# A nanobody against a bacterial CoA-binding domain-containing protein

The surface covered by this nanobody, on a bacterial CoA-binding domain-containing protein, was built mainly from helices and loops. It combined a largely hydrophobic patch with several positively charged side chains.

Target sequence: MDLKEIMQYDNFVVAGDTLNEEKYAYKIKHELIDNGYKVYSVGKELKSLNDIEEEVDILDLCINPPAGLKLLKENKKKFKGVIIQPGAGSEEITKFLDENNYNYMDGCLLVGIRLYPKNVTKMYKK

Starting nanobody: QVQLQESGGGLVQAGGSLRLSCAASAADVKFAYMGWYRQAPGKERAAAAAAGRGGRNEAADSVKGRFTISRDNAKNTVYLQMNSLKPEDTAVYYCAAYVAGEGDKEYWGQGTQVTVSS

The predicted pose of the binder on its target:
């Protein structure tokens, strides 16, 4: 699974501090919204991945590894893939993802948003 | 306080090649990503390519196959090899780098001009 493939999906979950403007989870959430993606936020806003009633596609782990692992172990949603932001991963997380047959990658979702824009027309409005 | 310095820009004929370099002032900073953006006259800045520490390289569709990004982690330097240049590649090319961890930070260089003549 690579960034270009991930950016073909529409429904994203950002796990992290999406309320603090100094955090990358906040920036990722808002750049996703600005580029026409549907975003759910877990951590500071929603408490659990299971609180999302709608279908989801991609989970962005942008939270400390122990908290991310806890979210994954509690999760009952079916994700098409997981992207692990720099600093959000651990051997325990990758072991869990492997054992549960997740598609995942280490990467930065902002790079994907900026390199593989879903809608070129929105780039020209800025 | 990290500074990024681009070099290698200039004037080149269409079909030609250039190699851009971007060095970080602090060799001990571990960037999660380093990359290149470009801004053509009258257009918004757009991402061209990015390189992760683990060798994961990404490139925009408009330059894929022509531009190759590479990275020297020991020197905290990222390179952009630009081949088969076209007039539409004319732009100011900016280096950017991302540090994850204690307070996420993104750093930008001042830019280097690339001009591709017909």
């Amino acid at each position: 699974m690579d960034l270009k493939e991930i950016m073909q999906y529409d429904n994203f979950v950002v796990a992290g501090d999406t309320l603090n403007e100094e955090k990358y989870a906040y920036k990722i959430k808002h750049e996703l919204i600005d580029n026409g993606y549907k975003v759910y936020s877990v951590g500071k806003e929603l408490k659990s991945l299971n609180d999302i009633e709608e279908e989801v596609d991609i989970l962005d782990l942008c939270i400390n590894p122990p908290a991310g692992l806890k979210l994954l172990k509690e999760n009952k949603k079916k994700f098409k893939g997981v992207i692990i932001q720099p600093g959000a991963g651990s051997e325990e997380i990758t072991k869990f993802l492997d054992e549960n047959n997740y598609n995942y990658m280490d990467g930065c979702l902002l790079v994907g948003i900026r390199l593989y824009p879903k809608n070129v027309t929105k780039m020209y409005k800025k | 306080q990290v500074q990024l310095q681009e070099s290698g820009g200039g004037l080149v004929q269409a079909g030609g090649s250039l190699r851009l370099s971007c060095a970080a002032s602090a060799a001990d900073v571990k960037f999660a990503y380093m990359g290149w953006y470009r801004q053509a006259p009258g257009k918004e800045r757009a991402a061209a390519a990015a390189a992760g520490r683990g060798g994961r390289n990404e490139a925009a569709d408009s330059v894929k196959g022509r531009f190759t990004i590479s990275r020297d982690n020991a020197k905290n330097t990222v390179y952009l090899q630009m081949n088969s240049l076209k007039p539409e590649d004319t732009a100011v090319y900016y280096c950017a780098a991302y540090v994850a961890g204690e307070g996420d930070k993104e750093y930008w260089g001042q830019g280097t001009q690339v001009t591709v003549s017909s």

Every structure and binding outcome here was computed, and none was measured. Numbering runs sequentially along each chain, without an antibody scheme.

In the starting model, binder Y33 lay against target G107, C108 and V111, while binder E58 met target L3, V111, L115 and Y116. Binder Y37, in the framework, hydrogen-bonded to target R114, and CDR3 reached target Y24, K27 and P86.

## Step 1: A59F and E106Y

For the A59F/E106Y variant, predicted binding deteriorated sharply. Binder A59, in CDR2, had made a backbone hydrogen bond to target Y116, and binder E106, in CDR3, had formed salt bridges with target K27 and R114.

The variant could not be placed reliably, so its contacts were unknown. Removing a negative charge from two basic partners was a plausible cause, although the bulky phenylalanine could also have contributed. The starting design remained the running best.

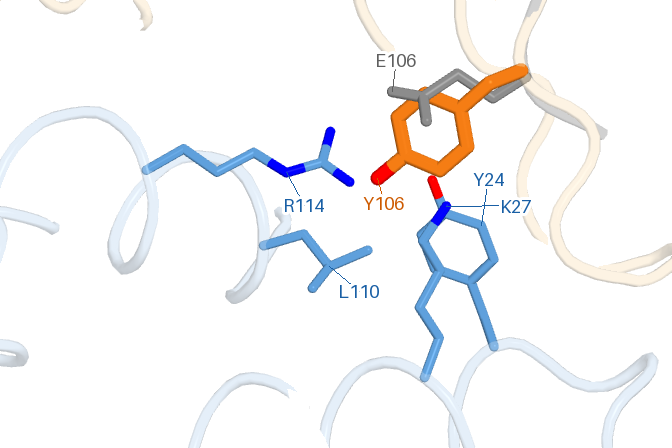
E106Y laid onto the earlier pose, with the old side chain gray, the new one orange, and target Y24, K27, L110 and R114 blue. Throughout, dashed lines are the polar contacts of just the one model drawn; only those that persist from model to model count as bonds in the text.

## Step 2: Y98E and D104S

The predicted effect of Y98E with D104S was about neutral. Both original CDR3 residues had touched target Y24, with binder Y98 also reaching target P86. In a shifted pose, binder E98 formed salt bridges with target K27 and R114, binder S104 bonded backbone to backbone with target E22, and binder E102 paired with target K23.

Meanwhile, binder E106 lost its bridge to target R114, and binder Y33 its hydrogen bond to target C108. Gains and losses apparently cancelled, and neither substitution was kept.

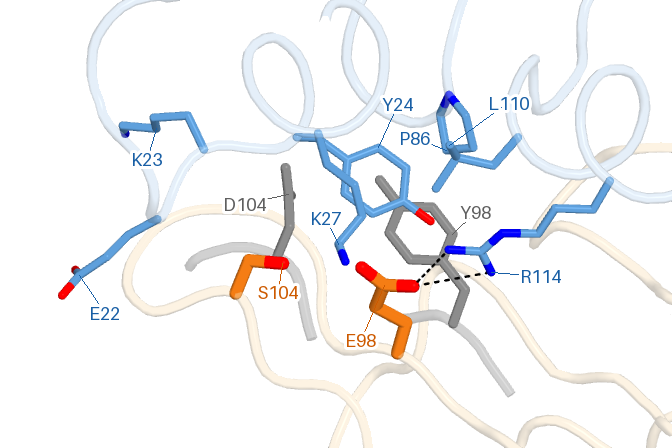
Y98E and D104S near target E22, K23, Y24, K27, P86 and R114.

## Step 3: V99A and D104E

The modeled complex suggested that V99A with D104E tightened binding relative to the running best. In CDR3, V99 had made no lasting contact, whereas A99 hydrogen-bonded through its backbone to target Y24, as did binder K105. Binder E104 preserved the aspartate's packing and hydrogen bond with that tyrosine. Binder Y98 left it and bonded to target R114.

A smaller residue at 99 and a longer acid at 104 may have let the loop settle around target Y24, though their roles could not be separated. Both were carried forward.

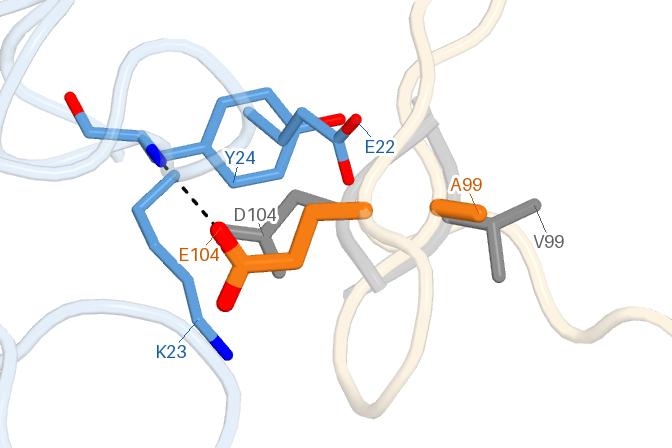
V99A and D104E beside target E22, K23 and Y24.

## Step 4: A50V and E106S

The A50V/E106S variant looked, in the prediction, like a far worse binder than the running best. Binder A50, in CDR2, had only grazed target V111 and L115, while binder E106 had bridged target K27 and R114. No dependable pose emerged, and the pair was dropped.

Valine may have crowded the hydrophobic patch. However, two very different replacements for binder E106 had now accompanied the same collapse, suggesting without proving that its charge mattered.

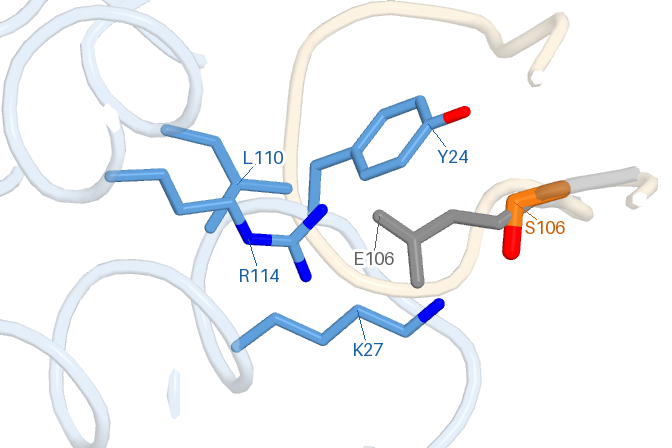
E106S laid onto the earlier pose near target Y24, K27, L110 and R114.

## Step 5: Y98M

What Y98M did to predicted binding was improve it. This CDR3 tyrosine had rested on target V111 and hydrogen-bonded to target R114. Methionine instead nestled against target Y24, C108 and L110. Binder E104 also gained a salt bridge with target K23, although some packing on target G107 and P86 was lost.

A flexible, nonpolar chain probably fitted this hydrophobic spot better than a rigid ring, even at the price of a hydrogen bond. Y98M joined the running best.

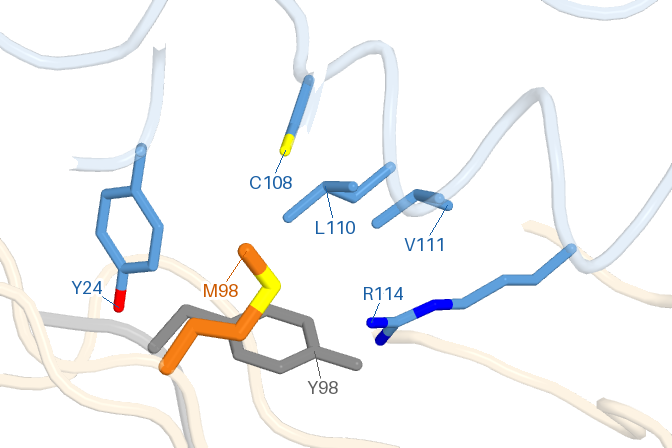
Y98M among target Y24, C108, L110, V111 and R114.

## Step 6: G54N and N57T

For the G54N/N57T variant, computed binding improved. Neither CDR2 position touched the target consistently before or after, so contacts did not explain the gain. An effect on the loop's shape was possible, since glycine is unusually flexible and threonine more restricted. Both substitutions were kept.

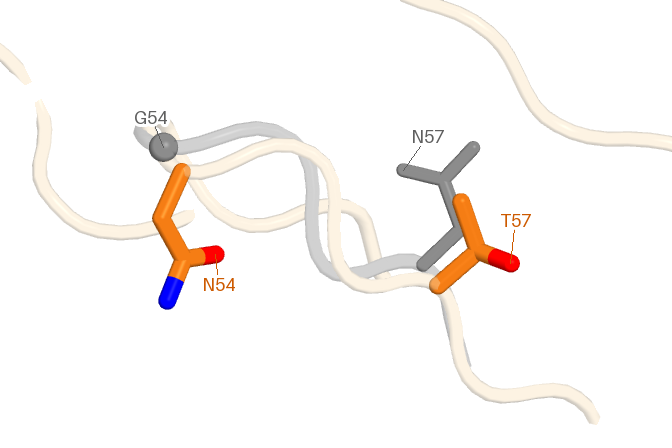
G54N and N57T, with no target residue near enough to be drawn.

## Step 7: G52L and K105R

The predicted effect of G52L with K105R was strongly unfavorable. Binder G52, in CDR2, had no stable contact, whereas leucine pressed against target G107. In CDR3, R105 only brushed target Y24, where K105 had made a backbone hydrogen bond. Binder Y33 gained a hydrogen bond to target R114, but binder E104 lost its bridge to target K23.

Either substitution could have disturbed CDR3, and neither was retained.

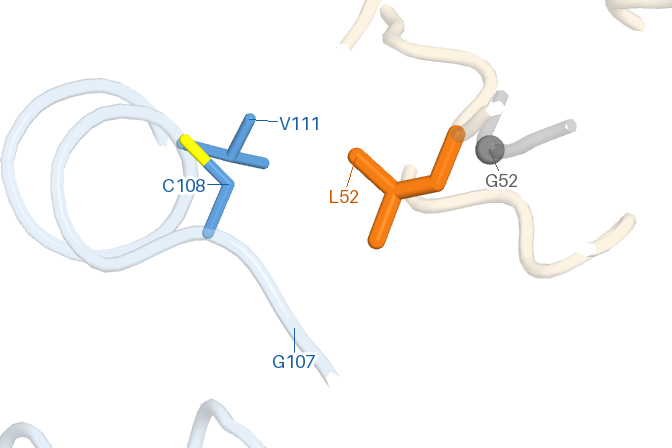
G52L near target G107, C108 and V111.

## Step 8: A32G and K105R

The modeled complex suggested that A32G with K105R left binding about unchanged. Removing the methyl group of binder A32, in CDR1, weakened its contact with target P86. Binder R105 kept the backbone hydrogen bond to target Y24, an interaction that needs no particular side chain.

This tolerance cast suspicion on G52L in the previous step. The running best stood.

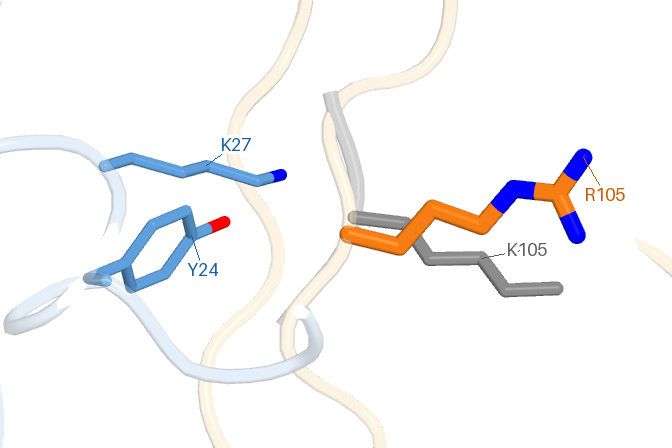
K105R beside target Y24 and K27.

## Step 9: V29I and A100L

The V29I/A100L variant looked like a much worse binder in the model. Binder position 29, in CDR1, made no lasting contact with either side chain. In CDR3, A100 had skimmed target Y24 and P86, but L100 found no steady partner.

Elsewhere, binder M98 gained contact with target V111 while binder E58 lost it. Binder A32 left target P86, and binder E104 lost its hydrogen bond to target Y24. The added bulk may have displaced the loops indirectly, and the pair was discarded.

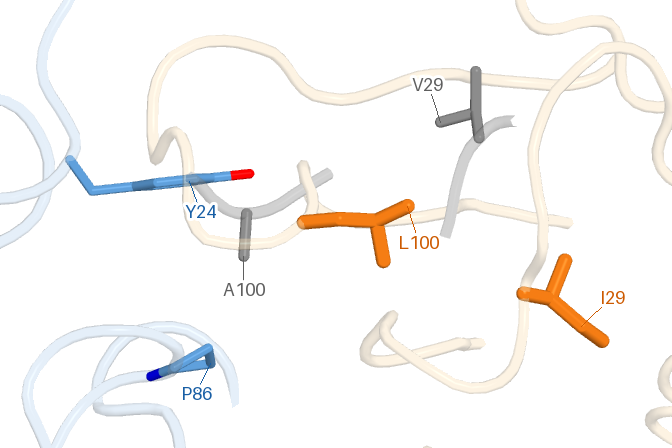
A100L and V29I, with target Y24 and P86.

## Step 10: A32G and E58P

What A32G with E58P did to predicted binding was essentially nothing. Binder G32 again barely reached target P86. In CDR2, proline kept the glutamate's packing against target L3 and L115 but gave up V111 and the hydrogen bond to Y116. Binder N54 gained a hydrogen bond to the backbone of target D106.

The remaining nonpolar contact, perhaps helped by that new bond, seemed sufficient. Neither substitution was adopted.

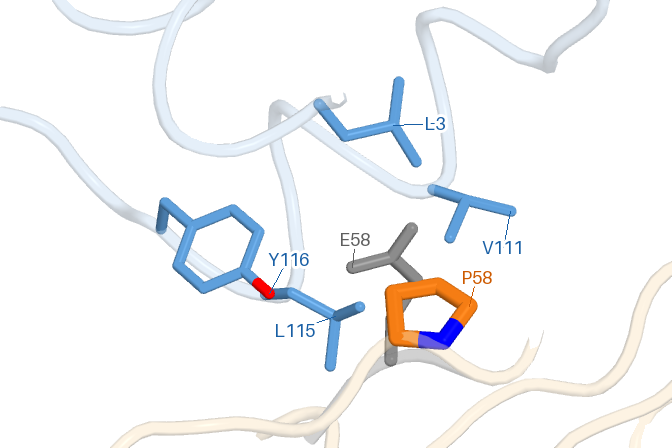
E58P near target L3, V111, L115 and Y116.

## Step 11: A32G and G52L

For the A32G/G52L variant, predicted binding deteriorated greatly. Binder G32 had little contact with target P86, and binder L52 again met target G107. The pose shifted, separating binder M98 from target C108 and binder E104 from target K23.

Because A32G had appeared in two neutral pairs, leucine was the likelier cause. The running best was unchanged.

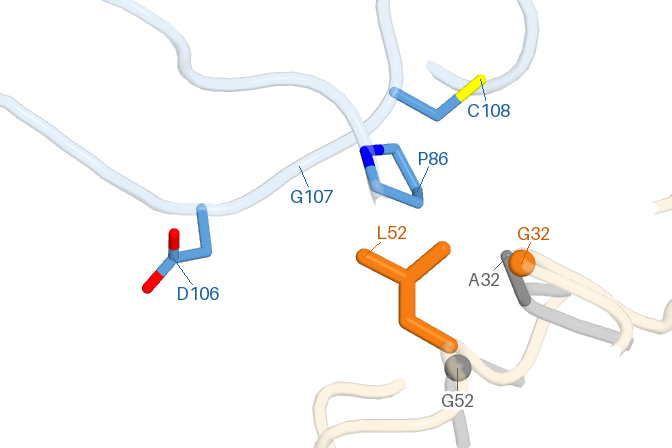
G52L and A32G near target P86, D106, G107 and C108.

## Step 12: G52L

The computed effect of G52L alone was strongly unfavorable. Leucine contacted target G107, which glycine had not, and binder Y33 bonded to target R114. In exchange, binder M98 lost its packing on target C108, binder E104 its bridge to target K23, and binder K105 its hydrogen bond to target Y24.

The leucine probably acted as a wedge, making a local contact while prying CDR3 from its partners. It was rejected.

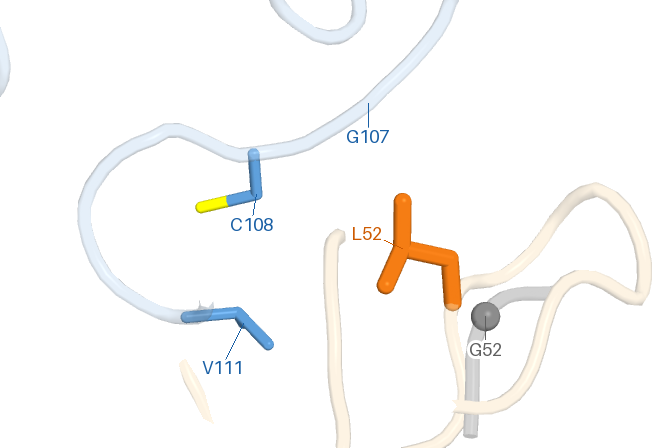
G52L alone beside target G107, C108 and V111.

## Step 13: A100L

The modeled complex suggested that A100L alone did not appreciably change binding. Binder L100 packed against target P86, which alanine had only grazed, but that contact brought no evident benefit and leucine was not kept.

The loss in step 9 therefore probably arose from V29I or from the combination.

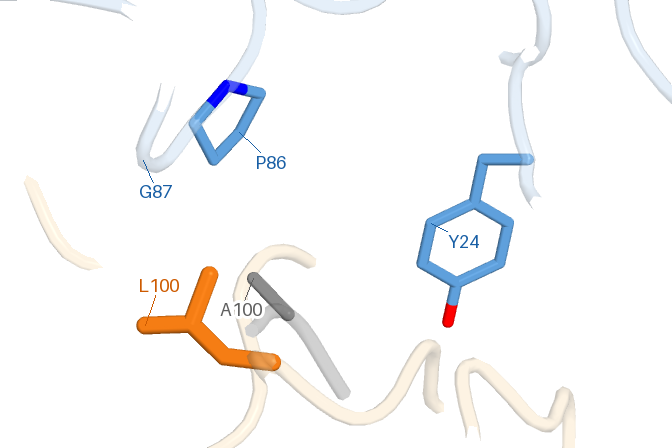
A100L near target Y24, P86 and G87.

## Step 14: Y33F and E58D

The Y33F/E58D variant looked like a far worse binder in the prediction. In CDR1, F33 retained the tyrosine's contacts with target G107, C108 and V111 and added P86. The shorter binder D58 scarcely reached target L3, L115 and Y116, losing the glutamate's packing and hydrogen bond.

Proline had been tolerated there without that bond, so lost packing, or a charge poorly placed beside nonpolar residues, was the more consistent explanation. The missing tyrosine hydroxyl could also have mattered. Both substitutions were dropped.

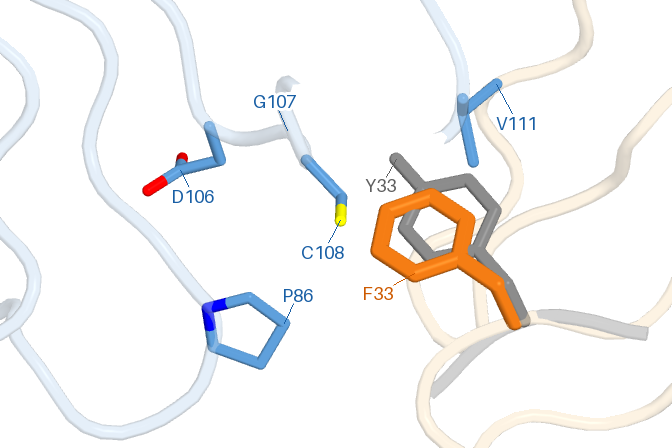
Y33F near target P86, D106, G107, C108 and V111.

## Step 15: A32G

What A32G alone did to computed binding was essentially nothing. Its contact with target P86 faded as before, suggesting that the binder's methyl group contributed little. Alanine stayed in the running best.

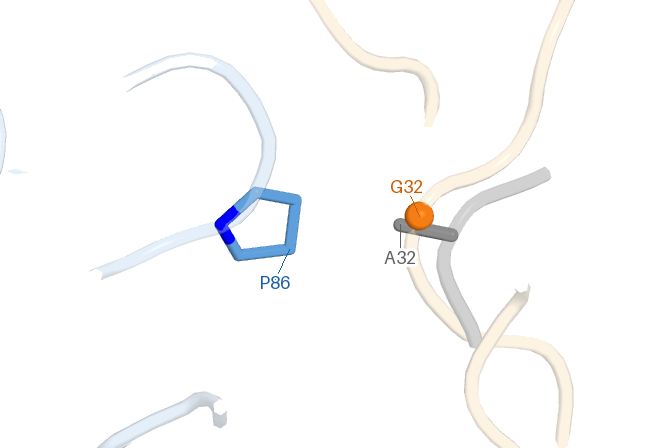
A32G beside target P86.

## Step 16: K105R

For the K105R variant, predicted binding persisted about unchanged. Arginine preserved both the lysine's positive charge and its backbone hydrogen bond to target Y24, which probably explained the tolerance. Lysine was retained.

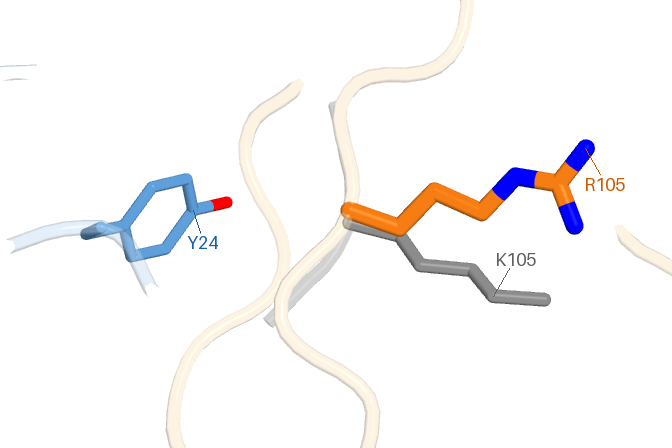
K105R beside target Y24.

## The final design

The overall best design came from step 6 and carried G54N, N57T, Y98M, V99A and D104E. Its predicted binding was far better than that of the starting nanobody, and its interface was modeled with confidence.

Final sequence: QVQLQESGGGLVQAGGSLRLSCAASAADVKFAYMGWYRQAPGKERAAAAAAGRNGRTEAADSVKGRFTISRDNAKNTVYLQMNSLKPEDTAVYYCAAMAAGEGEKEYWGQGTQVTVSS

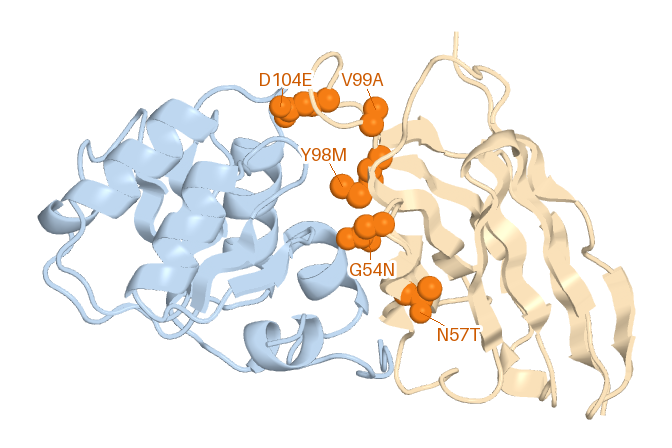
The whole final complex, with the target pale blue, the binder pale orange, and side chains that differ from the start as orange spheres.

## What this target wants from a binder

The predictions favored a CDR3 that combined nonpolar packing with acidic side chains. Methionine at binder 98, the only substitution shown to help on its own, fitted against target Y24, C108 and L110. Binder E104 paired with target K23, and binder E106 with target K27 and R114, while the backbones of binder A99 and K105 held target Y24.

Across the hydrophobic patch, the favored design kept tyrosine at binder 33 and a residue at 58 able to pack against target L3 and L115. Binder Y37, A47, R56 and D61 also made contacts but were never varied. Binder N54 and T57 helped as a pair, for reasons the contacts did not reveal.

The predictions argued most clearly against bulk at binder 52, where glycine was preferred to leucine. On evidence from paired substitutions, they also discouraged removing the acid at 106, combining Y33F with E58D, and combining V29I with A100L. Adding or trimming contact with target P86 alone made little predicted difference.